# Minibinder substitutions against a deazaflavin-dependent nitroreductase family protein

The binder covered a largely helical surface of its target, a deazaflavin-dependent nitroreductase family protein from Actinomycetes. There, a tryptophan and a run of leucines lay among arginines.

Target sequence: MPSTRQALPRWLRPANRLIRLLTRLGLRLGTVHVLTVPGRRSGVPRPTPVSPLTVDGHRYVIAGLPDGDWARNVRAAGRGELAYGREKQAVTLTEVTDDRLRERVLRAFPREVPHGVPMFVRLGLVTGPDPDEFAAAASRVAAFRITAS

Starting minibinder, 79 residues: SVEEDISKLTYEELVELLAEASGGAFKLDPKNPEKDMRILRAFIRKIEYFVSQTGSKEAIEILRLLRAILKRMEEEAAQ

In silico complex, binder last:
Amino acid sequence: MPSTRQALPRWLRPANRLIRLLTRLGLRLGTVHVLTVPGRRSGVPRPTPVSPLTVDGHRYVIAGLPDGDWARNVRAAGRGELAYGREKQAVTLTEVTDDRLRERVLRAFPREVPHGVPMFVRLGLVTGPDPDEFAAAASRVAAFRITAS
Amino acid sequence: SVEEDISKLTYEELVELLAEASGGAFKLDPKNPEKDMRILRAFIRKIEYFVSQTGSKEAIEILRLLRAILKRMEEEAAQ
């Protein structure tokens, strides 16, 4: 069963809170954005920190828990609001179903989002920042393409 | 509380928290805690200045959180 899941890192909740607060103040720290999508049952806006990565001119976000609440909300809504500091953009989110594209996106992840690598290690998806290891993990994550709405 | 959650983190976890929260903007190194704490102190001073100019309640909350993180880093490094 390749979908066995570990618990998220203990530091994730305080990091997510800090990022959301900084974004509301309009501060920009590195590549971190806040993606808000409606909850699939409640309709309540759910802000989540994300680090979009660019591969061949297209932007993507990765869910390390492909069946977690965030990924399921994204699939249900297909749209959201992407905030970076004070800039906000309506976006469309389309799941990457092409295995080779998802592999190529994940291969780029440790170069493009090096601060995100520890999360993938803690989830048991990789042992370090090796691009080939990330590509091999592509079947165990979800990837979504971001386009301007 | 967030302060209680922070009090339970190890130094390495605090470094990971700051790296994630900064989007990699802070060049933190768990092997060099004095450098990491200097970086965080410099950022705290910037937030303190912003608070002094604006009185922002959100910035005050951020400042409180960052000071709690720094305190935990200082305690961990003293061991």
């Amino acid at each position: 069963m390749p979908s066995t899941r570990q618990a998220l890192p203990r530091w994730l909740r305080p990091a997510n809170r800090l990022i959301r607060l900084l974004t509301r103040l309009g501060l920009r720290l590195g590549t971190v954005h806040v993606l808000t999508v409606p909850g699939r049952r409640s309709g309540v806006p759910r802000p989540t920190p994300v680090s979009p990565l660019t591969v061949d001119g297209h932007r993507y976000v990765i869910a390390g828990l492909p069946d977690g609440d965030w990924a399921r909300n994204v699939r249900a809504a297909g749209r959201g609001e992407l905030a970076y500091g004070r800039e906000k953009q309506a976006v469309t989110l389309t799941e990457v179903t092409d295995d080779r594209l998802r592999e190529r996106v994940l291969r780029a992840f440790p170069r493009e989002v090096p601060h995100g690598v520890p999360m993938f290690v803690r989830l048991g998806l990789v042992t370090g920042p090796d691009p080939d290891e990330f590509a091999a993990a592509a079947s165990r994550v979800a990837a979504f393409r971001i386009t301007a709405s | 509380s967030v302060e209680e959650d922070i009090s339970k983190l190890t130094y390495e976890e605090l470094v990971e928290l700051l790296a994630e929260a900064s989007g990699g903007a802070f060049k933190l190194d768990p092997k060099n805690p004095e450098k990491d704490m200097r970086i965080l102190r410099a950022f705290i001073r910037k937030i303190e200045y912003f608070v002094s100019q604006t009185g922002s309640k959100e910035a005050i909350e951020i400042l409180r959180l960052l000071r709690a993180i720094l305190k935990r880093m200082e305690e961990e490094a003293a061991q």

All structures and binding effects here were computed and would need testing at the bench. Each variant was made from, and compared with, the best design so far, called the template.

## Glutamate 61 to aspartate

In binder helix 4, Glu61 formed a salt bridge with target Arg17 and touched target Leu21. Against the starting design, the predicted advantage went to the variant by a wide margin, and it became the template. Asp61 kept only the leucine contact, while binder Ala21 and Ala25 gained target Ala15 and Leu29. These small changes did not readily explain the gain.

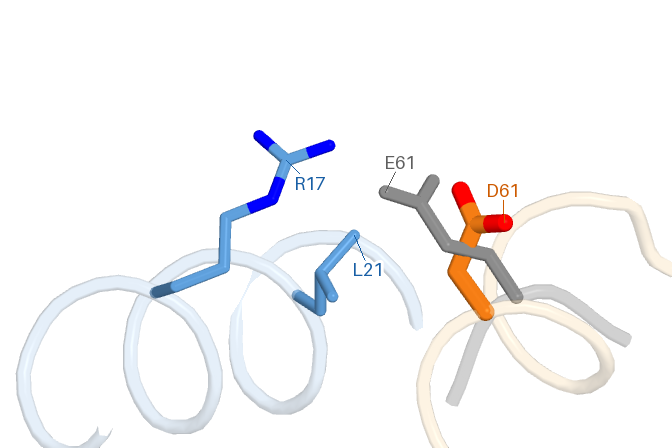
Glutamate 61 to aspartate near target Arg17 and Leu21, with the old side chain gray, the new one orange and target residues blue. In every panel, a dashed line is a polar contact in that particular model; only those that persist from model to model count as bonds in the text.

## Leucine 9 to glutamate, phenylalanine 43 to proline

Binder loop residue Leu9 lay against target Arg10 and Trp11, and Phe43 in helix 3 against target Leu29. Predicted binding was severely impaired, and the template stayed. No reliable pose emerged. Proline may have disrupted the helix, or glutamate spoiled a nonpolar contact.

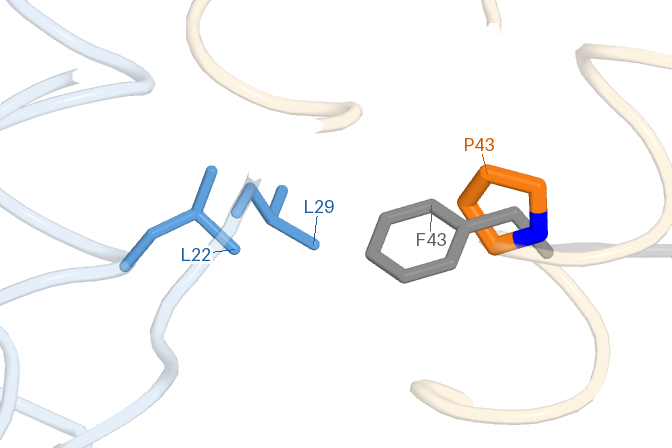
Phenylalanine 43 to proline, overlaid on the template's pose, near target Leu22 and Leu29.

## Serine 56 to asparagine, glutamate 58 to aspartate

Binder loop residue Ser56 grazed target Leu25, while Glu58 in helix 4 met target Leu21 and Arg24. The pair left the modelled interaction about the same and was not kept. Asn56 settled against Leu25 and Asp58 formed a salt bridge with Arg24, perhaps offset by binder Ala21 losing target Ala15.

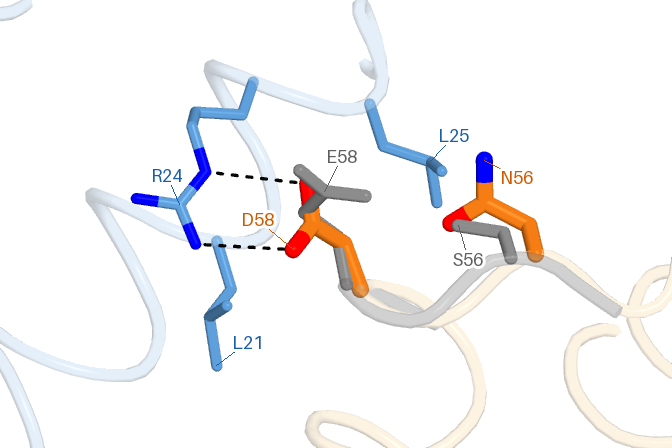
Glutamate 58 to aspartate and serine 56 to asparagine near target Leu21, Arg24 and Leu25.

## Aspartate 5 to tyrosine, aspartate 61 to glutamate, isoleucine 62 to valine

In binder helix 1, Asp5 paired with target Arg13 and touched target Pro14. Binder Asp61 and Ile62 met target Leu21, with Ile62 also reaching target Leu22. For predicted binding, the combination was highly detrimental and was dropped. With no dependable pose, the lost Asp5 salt bridge was only one possible cause.

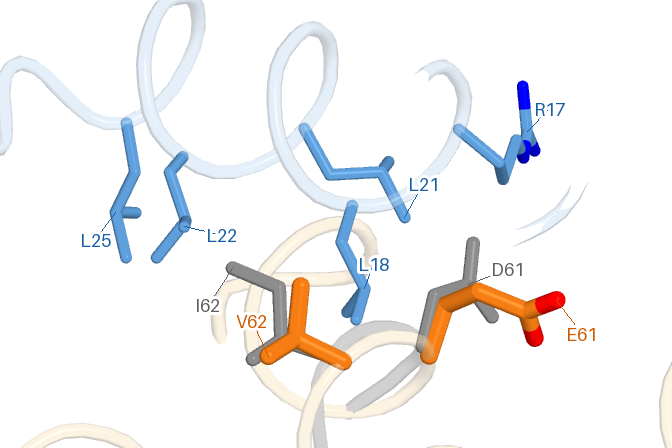
Isoleucine 62 to valine and aspartate 61 to glutamate, overlaid on the template's pose, near target Arg17, Leu21 and Leu22.

## Glutamate 20 to phenylalanine, glutamate 58 to aspartate

Glu20 in binder helix 2 touched target Trp11 and Ala15, and binder Glu58 touched target Leu21 and Arg24. The computed effect on binding was positive, and both substitutions entered the template. Phe20 added target Leu12, Ile19 and Met119, while Asp58 added target Leu25 and a salt bridge to Arg24. The ring probably suited this nonpolar patch better than a carboxylate, although its contribution was not isolated here.

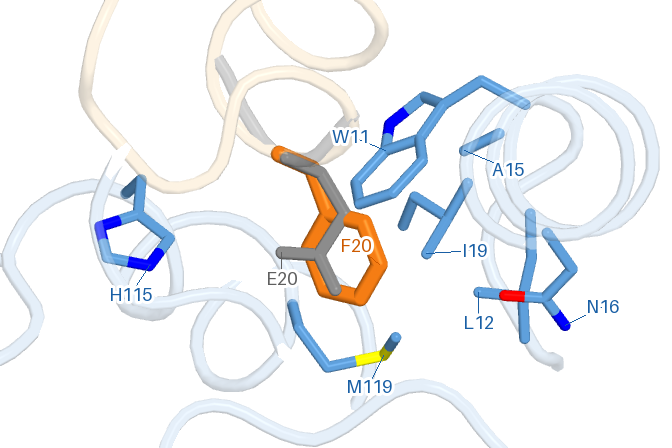
Glutamate 20 to phenylalanine near target Trp11, Leu12, Ala15, Ile19 and Met119.

## Glutamate 12 to leucine, leucine 17 to glutamate

In binder helix 2, Glu12 skimmed target Arg122, and Leu17 rested on target Trp11, Pro14 and Ala15. The variant was predicted to bind far more loosely and was set aside. It could not be placed with confidence. Burying a charge at position 17 was a plausible cause, though neither substitution was tried alone.

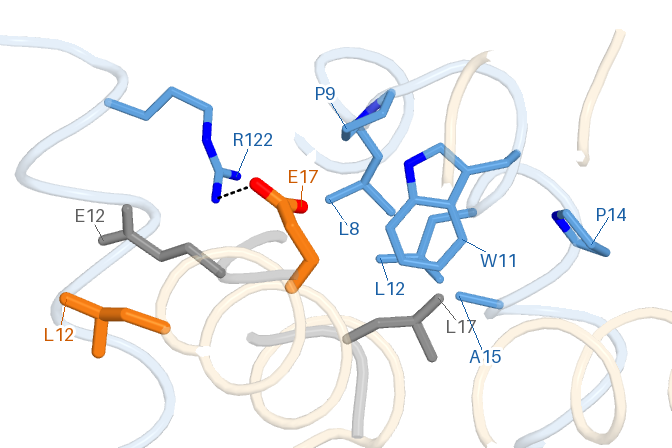
Leucine 17 to glutamate and glutamate 12 to leucine, overlaid on the template's pose, near target Trp11, Pro14, Ala15 and Arg122.

## Phenylalanine 20 to glycine, isoleucine 62 to leucine, lysine 71 to tyrosine

Binder Phe20 covered the patch beside target Trp11. In helix 4, Ile62 met target Leu21, Leu22 and Leu25, while Lys71 had no lasting partner. The predicted advantage lay heavily with the template, which stayed. Gly20 only brushed the target, whereas Leu62 kept the same partners and Tyr71 found none. Losing the ring, and putting flexible glycine in a helix, seemed the likeliest cause.

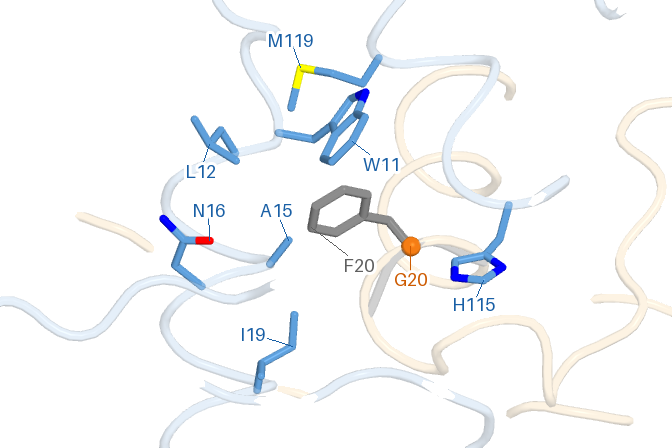
Phenylalanine 20 to glycine near target Trp11, Ile19, His115 and Met119.

## Serine 56 to asparagine, aspartate 61 to glutamate, isoleucine 62 to alanine

Binder Ser56 grazed target Leu25, Asp61 touched target Leu21, and Ile62 met both and target Leu22. Predicted binding improved, and this variant became the template. Asn56 and Glu61 kept their predecessors' contacts, Ala62 retained only Leu21, and some leucine contacts elsewhere disappeared. The contacts did not explain the improvement.

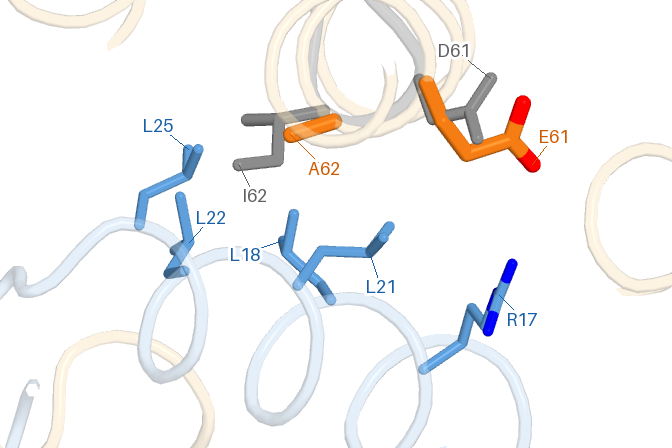
Isoleucine 62 to alanine and aspartate 61 to glutamate near target Leu21, Leu22 and Leu25.

## Aspartate 5 to leucine, lysine 8 to leucine, alanine 59 to aspartate

Binder Asp5 paired with target Arg13, Lys8 made a backbone hydrogen bond to target Arg10, and Ala59 in helix 4 touched target Leu25. Together the substitutions greatly weakened the modelled interaction and were discarded. Leu5 moved to target Arg10 and Trp11, Leu8 lost the hydrogen bond, and binder Glu13 lost its salt bridge to Arg10. Asp59 paired with target Arg24, apparently too little to repay these polar losses.

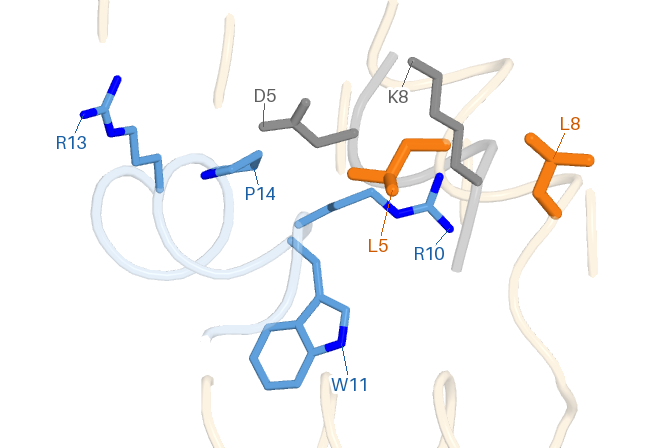
Aspartate 5 to leucine and lysine 8 to leucine near target Arg10, Trp11, Arg13 and Pro14.

## Leucine 17 to valine

Binder Leu17 sat against target Trp11, Pro14 and Ala15. As far as predicted binding went, valine was detrimental, so leucine stayed. Val17 lost Pro14, despite new contacts elsewhere. Its shorter reach and lower helix propensity probably made it a poorer fit.

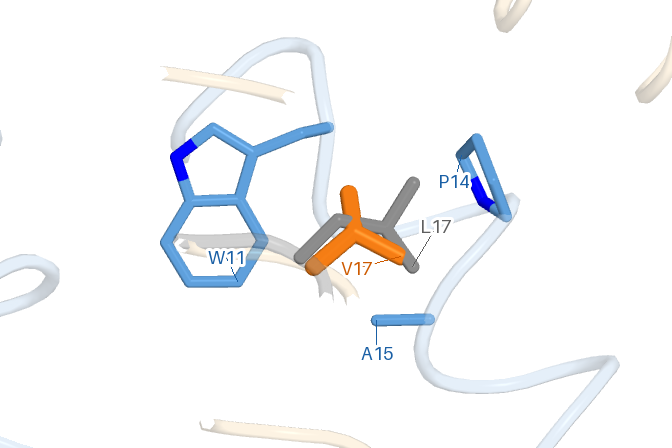
Leucine 17 to valine near target Trp11, Pro14 and Ala15.

## Glutamate 16 to isoleucine, isoleucine 47 to methionine

Glu16 in binder helix 2 hydrogen-bonded to target Trp11, touched target Pro118 and paired with target Arg122. Ile47 in helix 3 skimmed target Leu22 and Leu27. The computed effect on binding was negative, and neither was kept. Ile16 retained the packing but lost both polar bonds, a likely cost. Met47 met target Leu25 and several other contacts lapsed, so the blame could be shared.

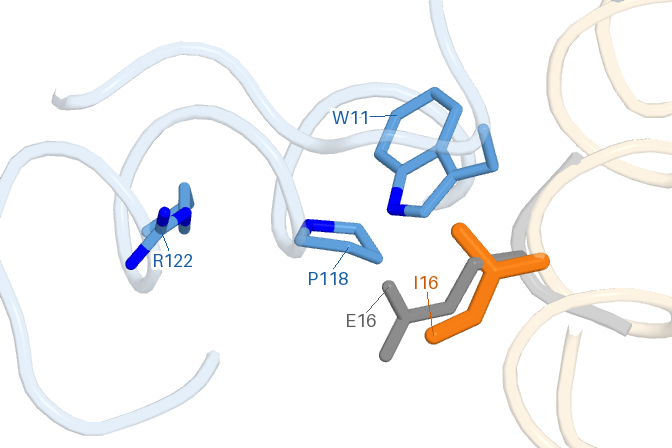
Glutamate 16 to isoleucine near target Trp11, Pro118 and Arg122.

## Asparagine 56 to methionine

Binder Asn56 lay just within reach of target Leu25. The variant was predicted to bind much like the template, which stayed. Met56 made fuller contact with Leu25, suggesting that extra packing from this loop mattered little.

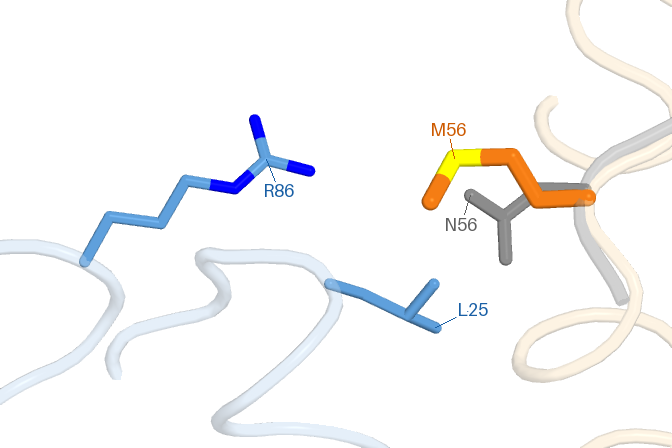
Asparagine 56 to methionine near target Leu25 and Arg86.

## Glycine 24 to histidine, alanine 59 to isoleucine

Binder loop residue Gly24 brushed target His115, and Ala59 touched target Leu25. The template held a large predicted advantage and was retained. His24 met target Pro114 and His115, and Ile59 kept Leu25, but binder Gly23 lost its backbone hydrogen bond with target Thr31. The loop may have needed glycine's flexibility, though bulk at 59 could also have hurt.

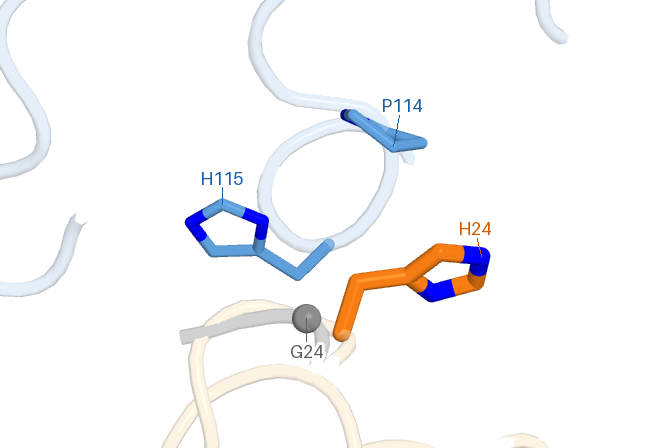
Glycine 24 to histidine near target Pro114 and His115.

## Glycine 24 to arginine, alanine 62 to histidine

Binder Gly24 lay near target His115, and Ala62 against target Leu21. Modelled binding was badly impaired, and the pair was dropped. No trustworthy pose resulted. Either larger side chain might have crowded the interface.

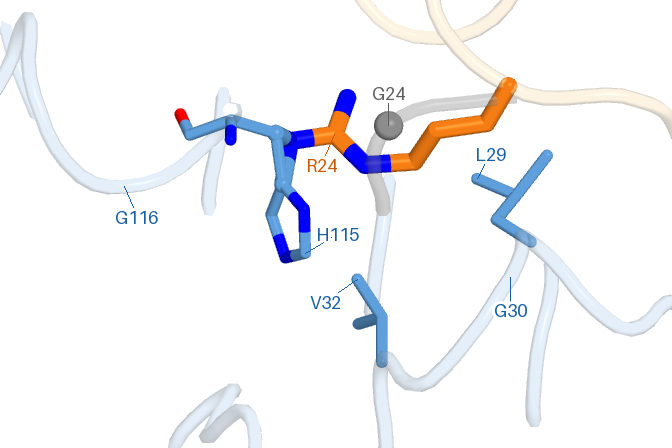
Glycine 24 to arginine, overlaid on the template's pose, near target Leu29, Val32 and His115.

## Glutamate 61 to phenylalanine

Binder Glu61 rested on target Leu21. Phenylalanine left the predicted interaction essentially alone and was not adopted. The ring kept Leu21 and added target Arg17, suggesting that this position tolerated quite different chemistry in this template.

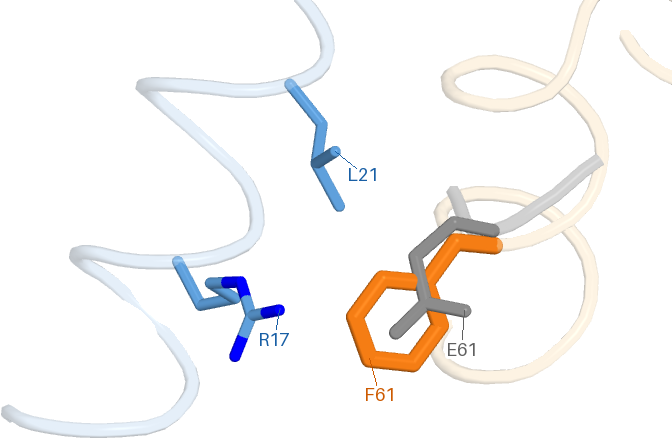
Glutamate 61 to phenylalanine near target Arg17 and Leu21.

## Serine 1 to glutamine, alanine 21 to tyrosine, alanine 59 to tyrosine

The binder's terminal Ser1 grazed target Arg13, Ala21 in helix 2 touched target Ile19, and Ala59 met target Leu25. For expected binding, the set was strongly detrimental and was not carried forward. The pose was uncertain, but tyrosine may have been too large for either alanine site.

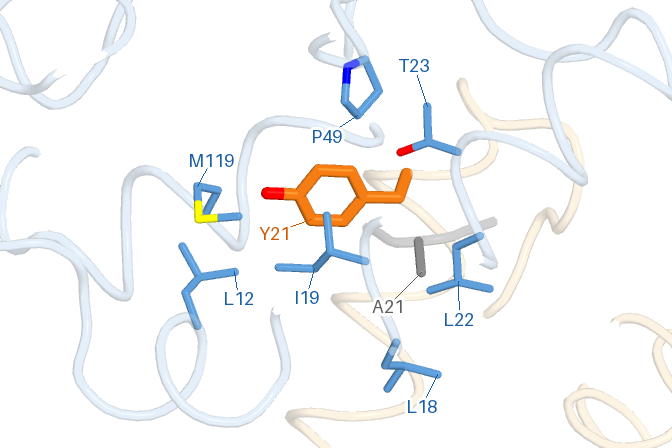
Alanine 21 to tyrosine, overlaid on the template's pose, near target Leu18, Ile19 and Leu22.

## Phenylalanine 20 to lysine

Binder Phe20 contacted target Trp11, Leu12, Ala15, Ile19 and Met119. The predicted effect on binding was sharply negative, so phenylalanine stayed. Lys20 kept only Trp11 and Ala15, the binder shifted, and its Glu16 lost target Pro118 and Arg122. This single substitution suggested that the ring both covered nonpolar surface and held helix 2 in place.

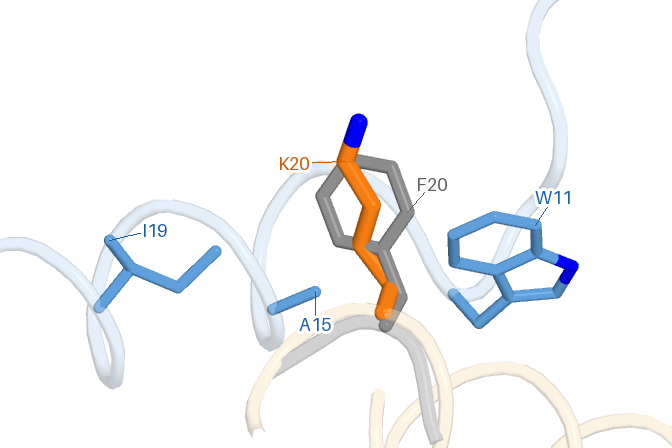
Phenylalanine 20 to lysine, with the template overlaid on the new pose, near target Trp11, Ala15 and Ile19.

## What the target wanted from a binder

The best design carried glutamate 20 to phenylalanine, serine 56 to asparagine, glutamate 58 to aspartate and isoleucine 62 to alanine, with position 61 back at glutamate. It was predicted to bind far better than the start, through a confidently modelled interface.

Final sequence: SVEEDISKLTYEELVELLAFASGGAFKLDPKNPEKDMRILRAFIRKIEYFVSQTGNKDAIEALRLLRAILKRMEEEAAQ

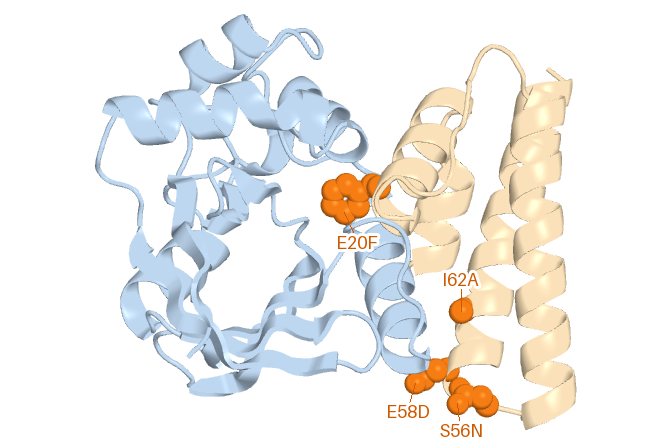
The final complex, with the target pale blue, the binder pale orange and side chains that differ from the start as orange spheres.

The predictions favored a nonpolar face on binder helix 2: an aromatic ring at 20 and leucine at 17, both against target Trp11 and Ala15. Around it they favored acidic binder residues facing target arginines, with Asp5 at Arg13, Glu13 at Arg10 and Glu16 at Arg122, although none was tested alone. Farther along, binder Phe43 and helix 4 covered the target's leucines, and binder Asp58 paired with target Arg24.

Small residues were favored at binder positions 21, 24, 59 and 62, on the evidence of combined substitutions, while 56 and 61 were tolerant in the final template. The predictions argued against removing the ring at 20 or shortening 17 and, less directly, against charge at 9 or 17, proline in helix 3, and bulk at the small sites.